# Reviewing a nanobody against adenosylmethionine-8-amino-7-oxononanoate aminotransferase

A helical methionine, flanked by another methionine and a leucine, marks this site on adenosylmethionine-8-amino-7-oxononanoate aminotransferase from Planctomycetota. Nearby strands and loops carry both hydrophobic and acidic side chains. All structures and outcomes here are computed, and no affinity is measured.

Target sequence, possibly a single domain: MAAKITGSVVDISPSGDLITDLTAERLVGIGHSEETKIVVDDEFETFGIYGPEHQQPEMTLIAILEDGQPLRLHLVSDSASMMLGVKKGAPVQVH

Starting nanobody: EVQLQASGGGLVQPGGSLRLSCAASGIIFSIFWMSWYRQAPGKQREVVATINTGGRPNYQDSVEGRFTISRDMAKNTVYLQMNSLKPEDTAVYFCNAHNPDNPELNYWGQGTQVTVSS

This is the structural model for those sequences.
């Protein structure tokens, strides 16, 4: 299935979150449902977009969209960058 | 049953070295990423080194150049060589096995204490 939009990891937060260039403006029209699929580095999949007050289990990869911030990939209670081996420049696809 | 047995901790002076070992059983070692975590008193557990299925290591900035993760596929064991130890490295160190494509495949060993003190 072809991606509806493609972005990239542009920064790594101190806690290891993957900061993307996918702003809320760029994500308009995609829908933020449980069916929204996000693929990081052509390998790691997650579904749905969450707020910062999620209740997802430890070691779960999730996408977070927070007011005024671009989409980021977060590994609950861990470092997404370290545990997935994902670095700046990695592609991020939204389907 | 999956078991990860971490060992090799101890008391060491600043600047010293230790080598941690984590013997794994009950998993196919070639399909798991192996990691070392540490947890200091009053702090959150943090990952310090990983080694992927292809043998590529990755390190937290604060330990890069001082710590080396490696593995022995024949012994199903992962190692953490810790050199130039600092008091800030004092923590309980844990071995972890996980599969990034299946988050349910995530296993922890018991910790081994590392104390760096003058």
């Amino acid at each position: 299935m072809a991606a509806k939009i493609t972005g990239s990891v542009v920064d790594i937060s101190p806690s290891g979150d993957l900061i993307t260039d996918l702003t809320a403006e760029r994500l308009v029209g995609i829908g933020h449902s449980e069916e929204t699929k996000i693929v990081v580095d052509d390998e790691f999949e997650t579904f749905g977009i969450y707020g910062p007050e999620h209740q997802q289990p430890e070691m779960t990869l999730i996408a977070i969209l927070e007011d005024g911030q671009p989409l980021r990939l977060h590994l609950v209670s861990d470092s997404a960058s370290m545990m997935l081996g994902v670095k700046k420049g990695a592609p991020v696809q939204v389907h | 049953e999956v078991q990860l047995q971490a060992s090799g901790g101890g008391l060491v002076q600043p600047g010293g070295s230790l080598r941690l070992s984590c013997a794994a059983s009950g998993i196919i070692f070639s399909i798991f990423w192996m990691s070392w975590y540490r947890q200091a008193p009053g702090k959150q557990r943090e990952v310090v080194a990983t080694i992927n299925t292809g043998g590529r290591p990755n390190y937290q900035d604060s330990v890069e150049g001082r710590f080396t993760i490696s593995r022995d596929m024949a012994k199903n064991t992962v190692y953490l060589q810790m050199n130039s130890l600092k008091p800030e490295d004092t923590a309980v160190y844990f071995c972890n096995a996980h599969n990034p494509d299946n988050p349910e495949l995530n296993y922890w060993g018991q910790g081994t204490q590392v104390t760096v003190s003058s």

Numbering runs sequentially along each chain, without an antibody scheme. Each round alters the baseline, the best design so far. Residues belong to the binder unless assigned to the target.

## Round 1. Arg56 and Tyr59

CDR2 takes glutamine in place of Arg56 and valine in place of Tyr59. The starting design has no reliable pose, so its contacts are unknown. Predicted binding gets worse. The variant cannot be placed reliably either, leaving the cost of losing a charge and a ring unexplained.

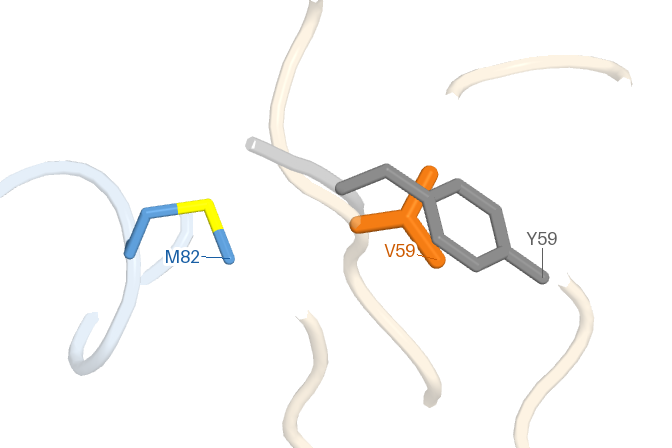
Valine in place of Tyr59 near target Met82, with the old side chain gray, the new one orange and target residues blue. In every panel, a dashed line is a polar contact in that particular model; the text goes by what most predictions agree on, which may be fewer bonds.

## Round 2. Asn58 and His98

This round puts tyrosine in place of Asn58 in CDR2 and isoleucine in place of His98 in CDR3. With both present, the binder's hold is expected to loosen. The added hydrophobic surface yields no dependable pose to interpret.

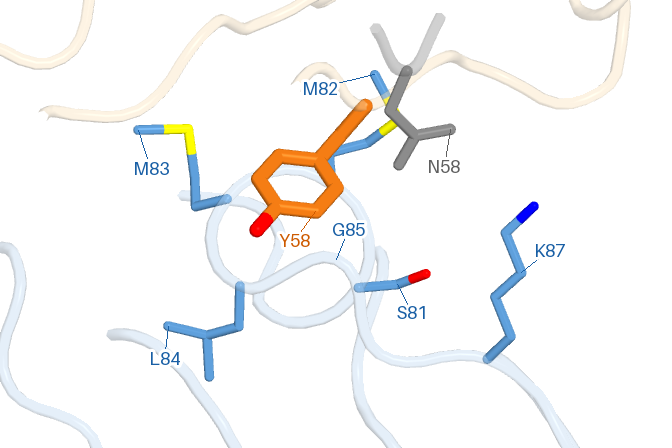
Tyrosine in place of Asn58, with target Ser81 through Gly85 and Lys87.

## Round 3. Asn58 and Tyr59

CDR2 receives aspartate in place of both Asn58 and Tyr59. This binder is modelled to bind more weakly than the baseline. Two new negative charges might suit an acidic neighborhood poorly, but the pose is too uncertain to tell.

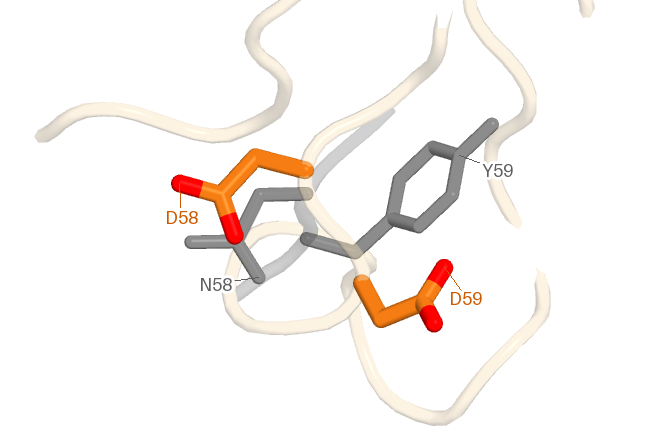
Aspartate in place of Asn58 and Tyr59, with the old binder laid onto the new pose.

## Round 4. Ser35 and Asn106

Two polar side chains become hydrophobic, with valine in place of Ser35 in CDR1 and of Asn106 in CDR3. The variant is predicted to show weaker binding. Its placement remains unsettled, and the cause is unknown.

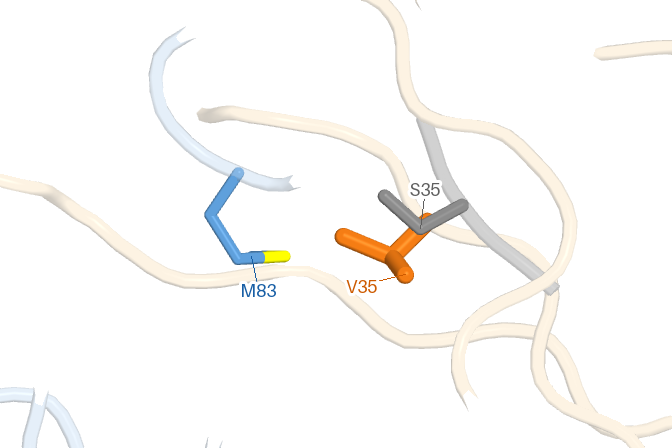
Valine in place of Ser35, near target Met83.

## Round 5. Trp33

Threonine in place of Trp33 removes a large ring from CDR1. The computed outcome is no real change in binding. Since neither design docks convincingly, this says little about the ring's value in a formed interface.

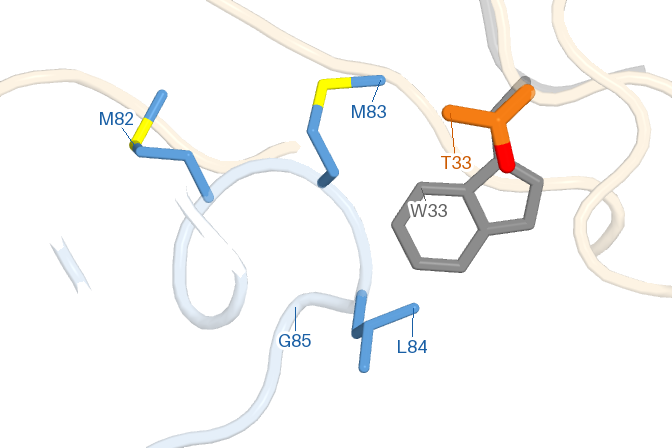
Threonine in place of Trp33, with target Met82 through Gly85.

## Round 6. Tyr59 and Asp101

Valine in place of Tyr59 returns, now with glutamate in place of Asp101 in CDR3. Predicted binding stays about where it was, still without a trustworthy pose. The contrast with round 1 suggests that losing Arg56 may matter, although the second substitution here clouds the comparison.

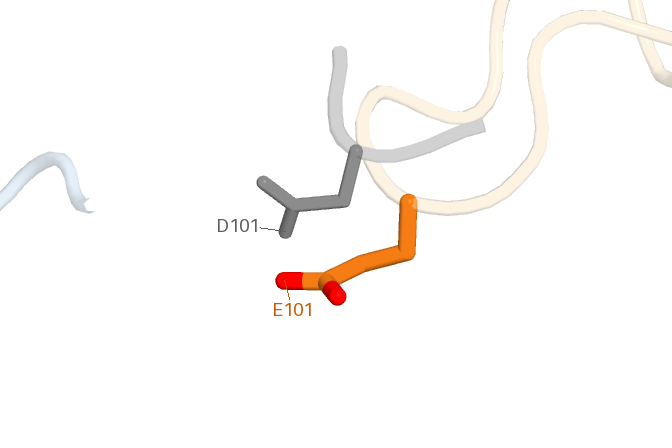
Glutamate in place of Asp101, with the old binder laid onto the new pose.

## Round 7. Ile28

Aspartate in place of Ile28 trades a hydrophobic CDR1 side chain for a charged one. With it present, the binder's hold is expected to tighten, and this design becomes the baseline. A credible pose emerges, yet Asp28 makes no consistent target contact. The benefit may be indirect, perhaps through loop shape or a more polar exposed surface.

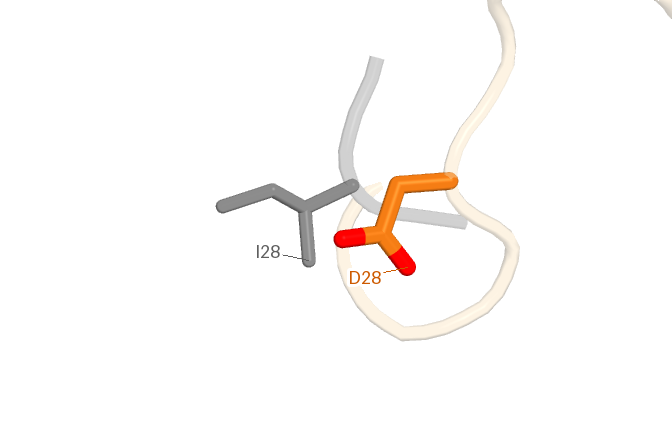
Aspartate in place of Ile28, with no target residue close enough to draw.

## Round 8. Trp33 and Thr50

The substitutions are glutamate in place of Trp33 and serine in place of Thr50 in CDR2. Trp33 rests on target Met83, Leu84 and Gly85, while Thr50 lies against target Met82 and hydrogen-bonds to its backbone. This binder is modelled to bind far more weakly, and the pose becomes unreliable. Both substitutions remove nonpolar surface from beside the target helix, a plausible cause.

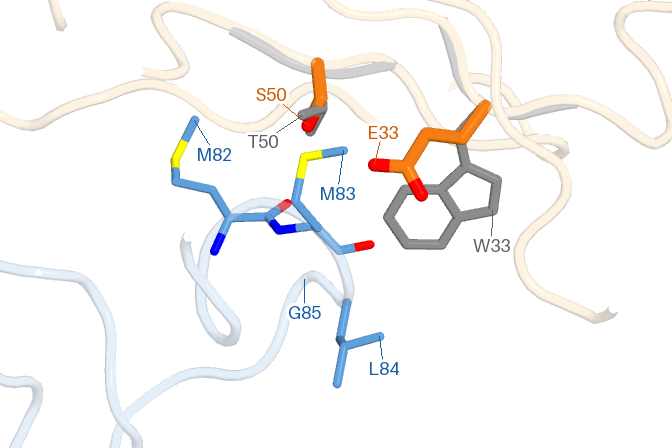
Glutamate in place of Trp33 and serine in place of Thr50, laid onto the earlier pose beside target Met82 through Gly85.

## Round 9. Thr50 and Asn106

Serine in place of Thr50, the neighbor of target Met82, is paired with arginine in place of Asn106, which grazes target Met59. The variant is predicted to show weaker binding and has no dependable pose. Serine keeps the hydroxyl but lacks threonine's methyl group, which may matter, though the bulky arginine could also be responsible.

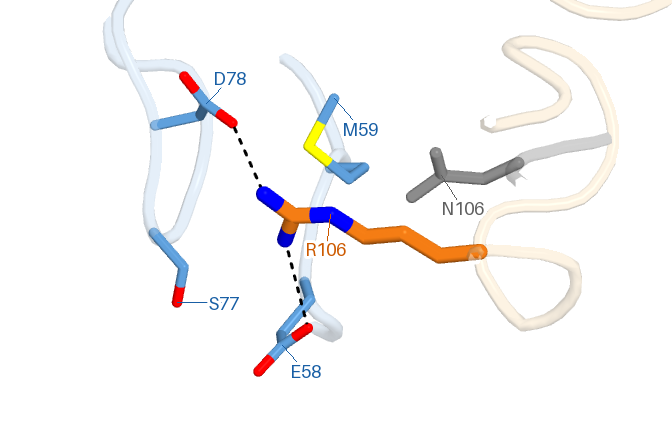
Arginine in place of Asn106, with target Glu58, Met59, Ser77 and Asp78.

## Round 10. Ser35 and Pro103

This round puts arginine in place of Ser35, which brushes target Met83, and isoleucine in place of Pro103, a CDR3 residue resting on target Met59. The computed outcome is a large loss of binding, with no reliable pose. Arginine may crowd the methionine, or CDR3 may need proline's rigidity.

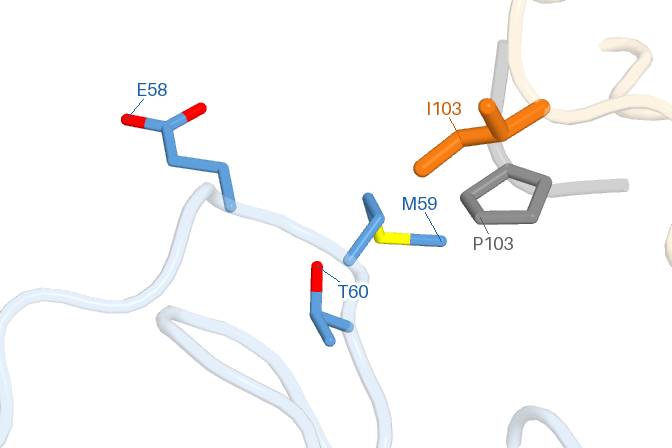
Isoleucine in place of Pro103, laid onto the earlier pose beside target Glu58, Met59 and Thr60.

## Round 11. Trp33 and Thr50

Proline in place of Trp33 accompanies serine in place of Thr50, again altering two residues that lie against the target helix. Predicted binding gets far worse, and the pose is lost. Both large drops involving Ser50 also remove Trp33, which suggests that the ring matters in this pose. Proline may additionally distort the backbone.

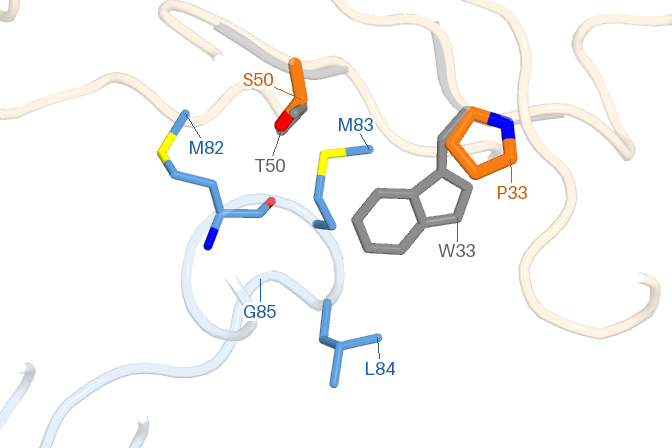
Proline in place of Trp33 and serine in place of Thr50, laid onto the earlier pose beside target Met82 through Gly85.

## Round 12. Ser35 and Thr50

Here the binder has methionine in place of Ser35, at the edge of target Met83, and valine in place of Thr50, against target Met82. With both present, its hold is expected to loosen. No convincing pose remains. Valine matches threonine's size but lacks its hydroxyl, while methionine may be too long for position 35.

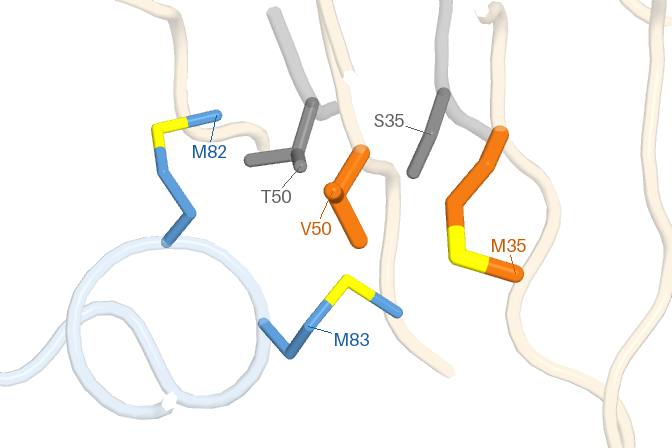
Methionine in place of Ser35 and valine in place of Thr50, with target Met82 and Met83.

## Round 13. His98

The sole substitution is tyrosine in place of His98, which leans on target Met83 and hydrogen-bonds to its backbone. This binder is modelled to bind more weakly, and its placement becomes uncertain. In this version of CDR3, the longer ring may give up histidine's bond without finding a replacement.

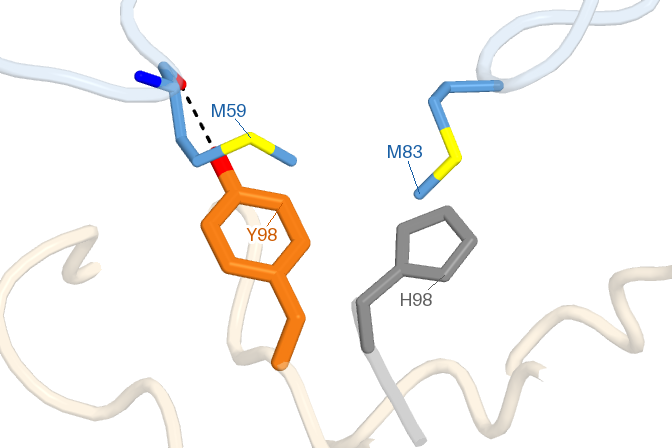
Tyrosine in place of His98, with target Met59 and Met83.

## Round 14. Thr50 and Arg56

Valine in place of Thr50, at target Met82, comes with alanine in place of Arg56, which has no regular target partner. The variant is predicted to bind on par with the baseline and is not kept. Val50 still meets target Met82 without the backbone bond, and Asn58 loses a hydrogen bond to target Lys87. Shape therefore seems more important than the hydroxyl at position 50, pointing to Met35 as the likelier problem in round 12.

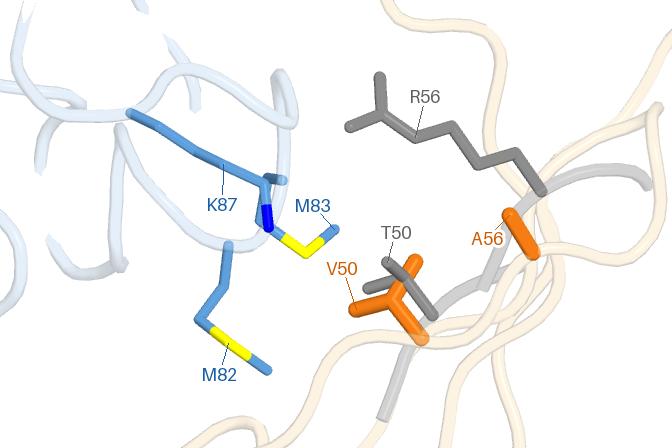
Valine in place of Thr50 and alanine in place of Arg56, with target Met82, Met83 and Lys87.

## Round 15. His98 and Pro100

CDR3 takes tyrosine in place of His98, the partner of target Met83, and phenylalanine in place of Pro100, which only skims target Phe44, Met83 and Leu84. The computed outcome is a large gain in binding, and both substitutions enter the baseline.

Phe100 settles against target Phe44 and Leu61. Tyr98 spans target Met59 and Met83 and hydrogen-bonds to the Met59 backbone. Elsewhere, Arg56 gains a salt bridge to target Glu43, and Asn58 bonds to the target Met82 backbone. Thr50 loses its own bond there and gains contact with target Met83, which framework Tyr37 leaves.

Since Tyr98 alone is unfavorable, Phe100 makes the difference, probably by covering the hydrophobic strand residues and letting tyrosine sit differently. Phe100 is never tested alone.

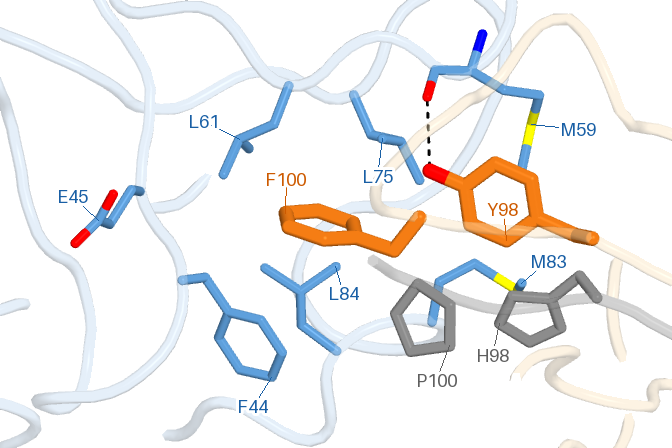
Tyrosine in place of His98 and phenylalanine in place of Pro100, with target Phe44, Met59, Leu61, Met83 and their neighbors.

## Round 16. Ser35 and Pro57

This round puts asparagine in place of Ser35, which brushes target Met83, and threonine in place of Pro57, a CDR2 residue without lasting target contact. Predicted binding gets better, and both are kept. Asn35 still only grazes target Met83 and Thr57 finds no steady partner, so their contacts do not explain the gain.

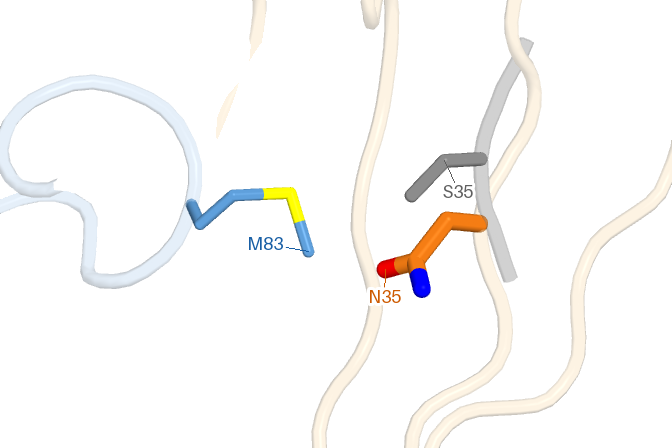
Asparagine in place of Ser35, near target Met83.

## What the predictions favor

The best design comes from round 16 and carries Asp28, Asn35, Thr57, Tyr98 and Phe100. It has a confidently modelled interface and far better predicted binding than the start.

Final nanobody: EVQLQASGGGLVQPGGSLRLSCAASGIDFSIFWMNWYRQAPGKQREVVATINTGGRTNYQDSVEGRFTISRDMAKNTVYLQMNSLKPEDTAVYFCNAYNFDNPELNYWGQGTQVTVSS

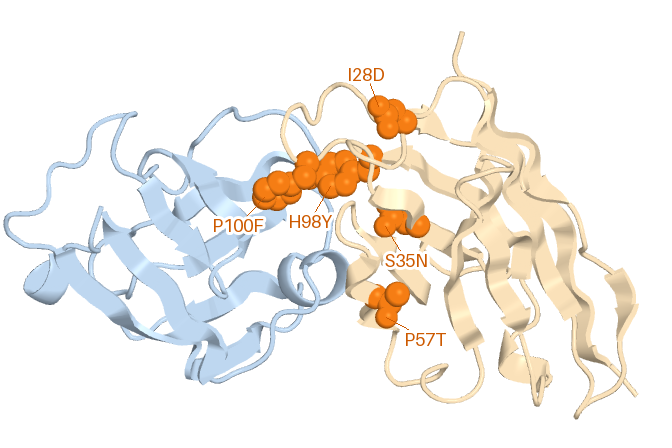
The final complex, with the target pale blue, the binder pale orange and side chains differing from the start as orange spheres.

The predictions favor aromatic cover for the target's hydrophobic patch. Trp33 lies on target Phe44, Met83 and Leu84, Tyr98 on target Met59 and Met83, and Phe100 on target Phe44 and Leu61. Smaller residues complete the fit, with Val47 and Thr50 against the target helix and Pro103 on target Met59 and Thr60.

The rim suits hydrogen-bond donors and a positive charge. Arg56, though replaceable in round 14, now forms salt bridges with target Asp41 and Glu43. Asn52 bonds to target Glu43, Tyr37 to target Asp78, and Asn58 to the target Met82 backbone. Away from direct contact, the predictions favor aspartate at position 28.

They disfavor Tyr98 with proline still at position 100. On the weaker evidence of paired substitutions, they also argue against replacing Trp33 or Pro103, shrinking Thr50 to serine, and putting a long side chain at position 35, where compact, polar asparagine is accepted.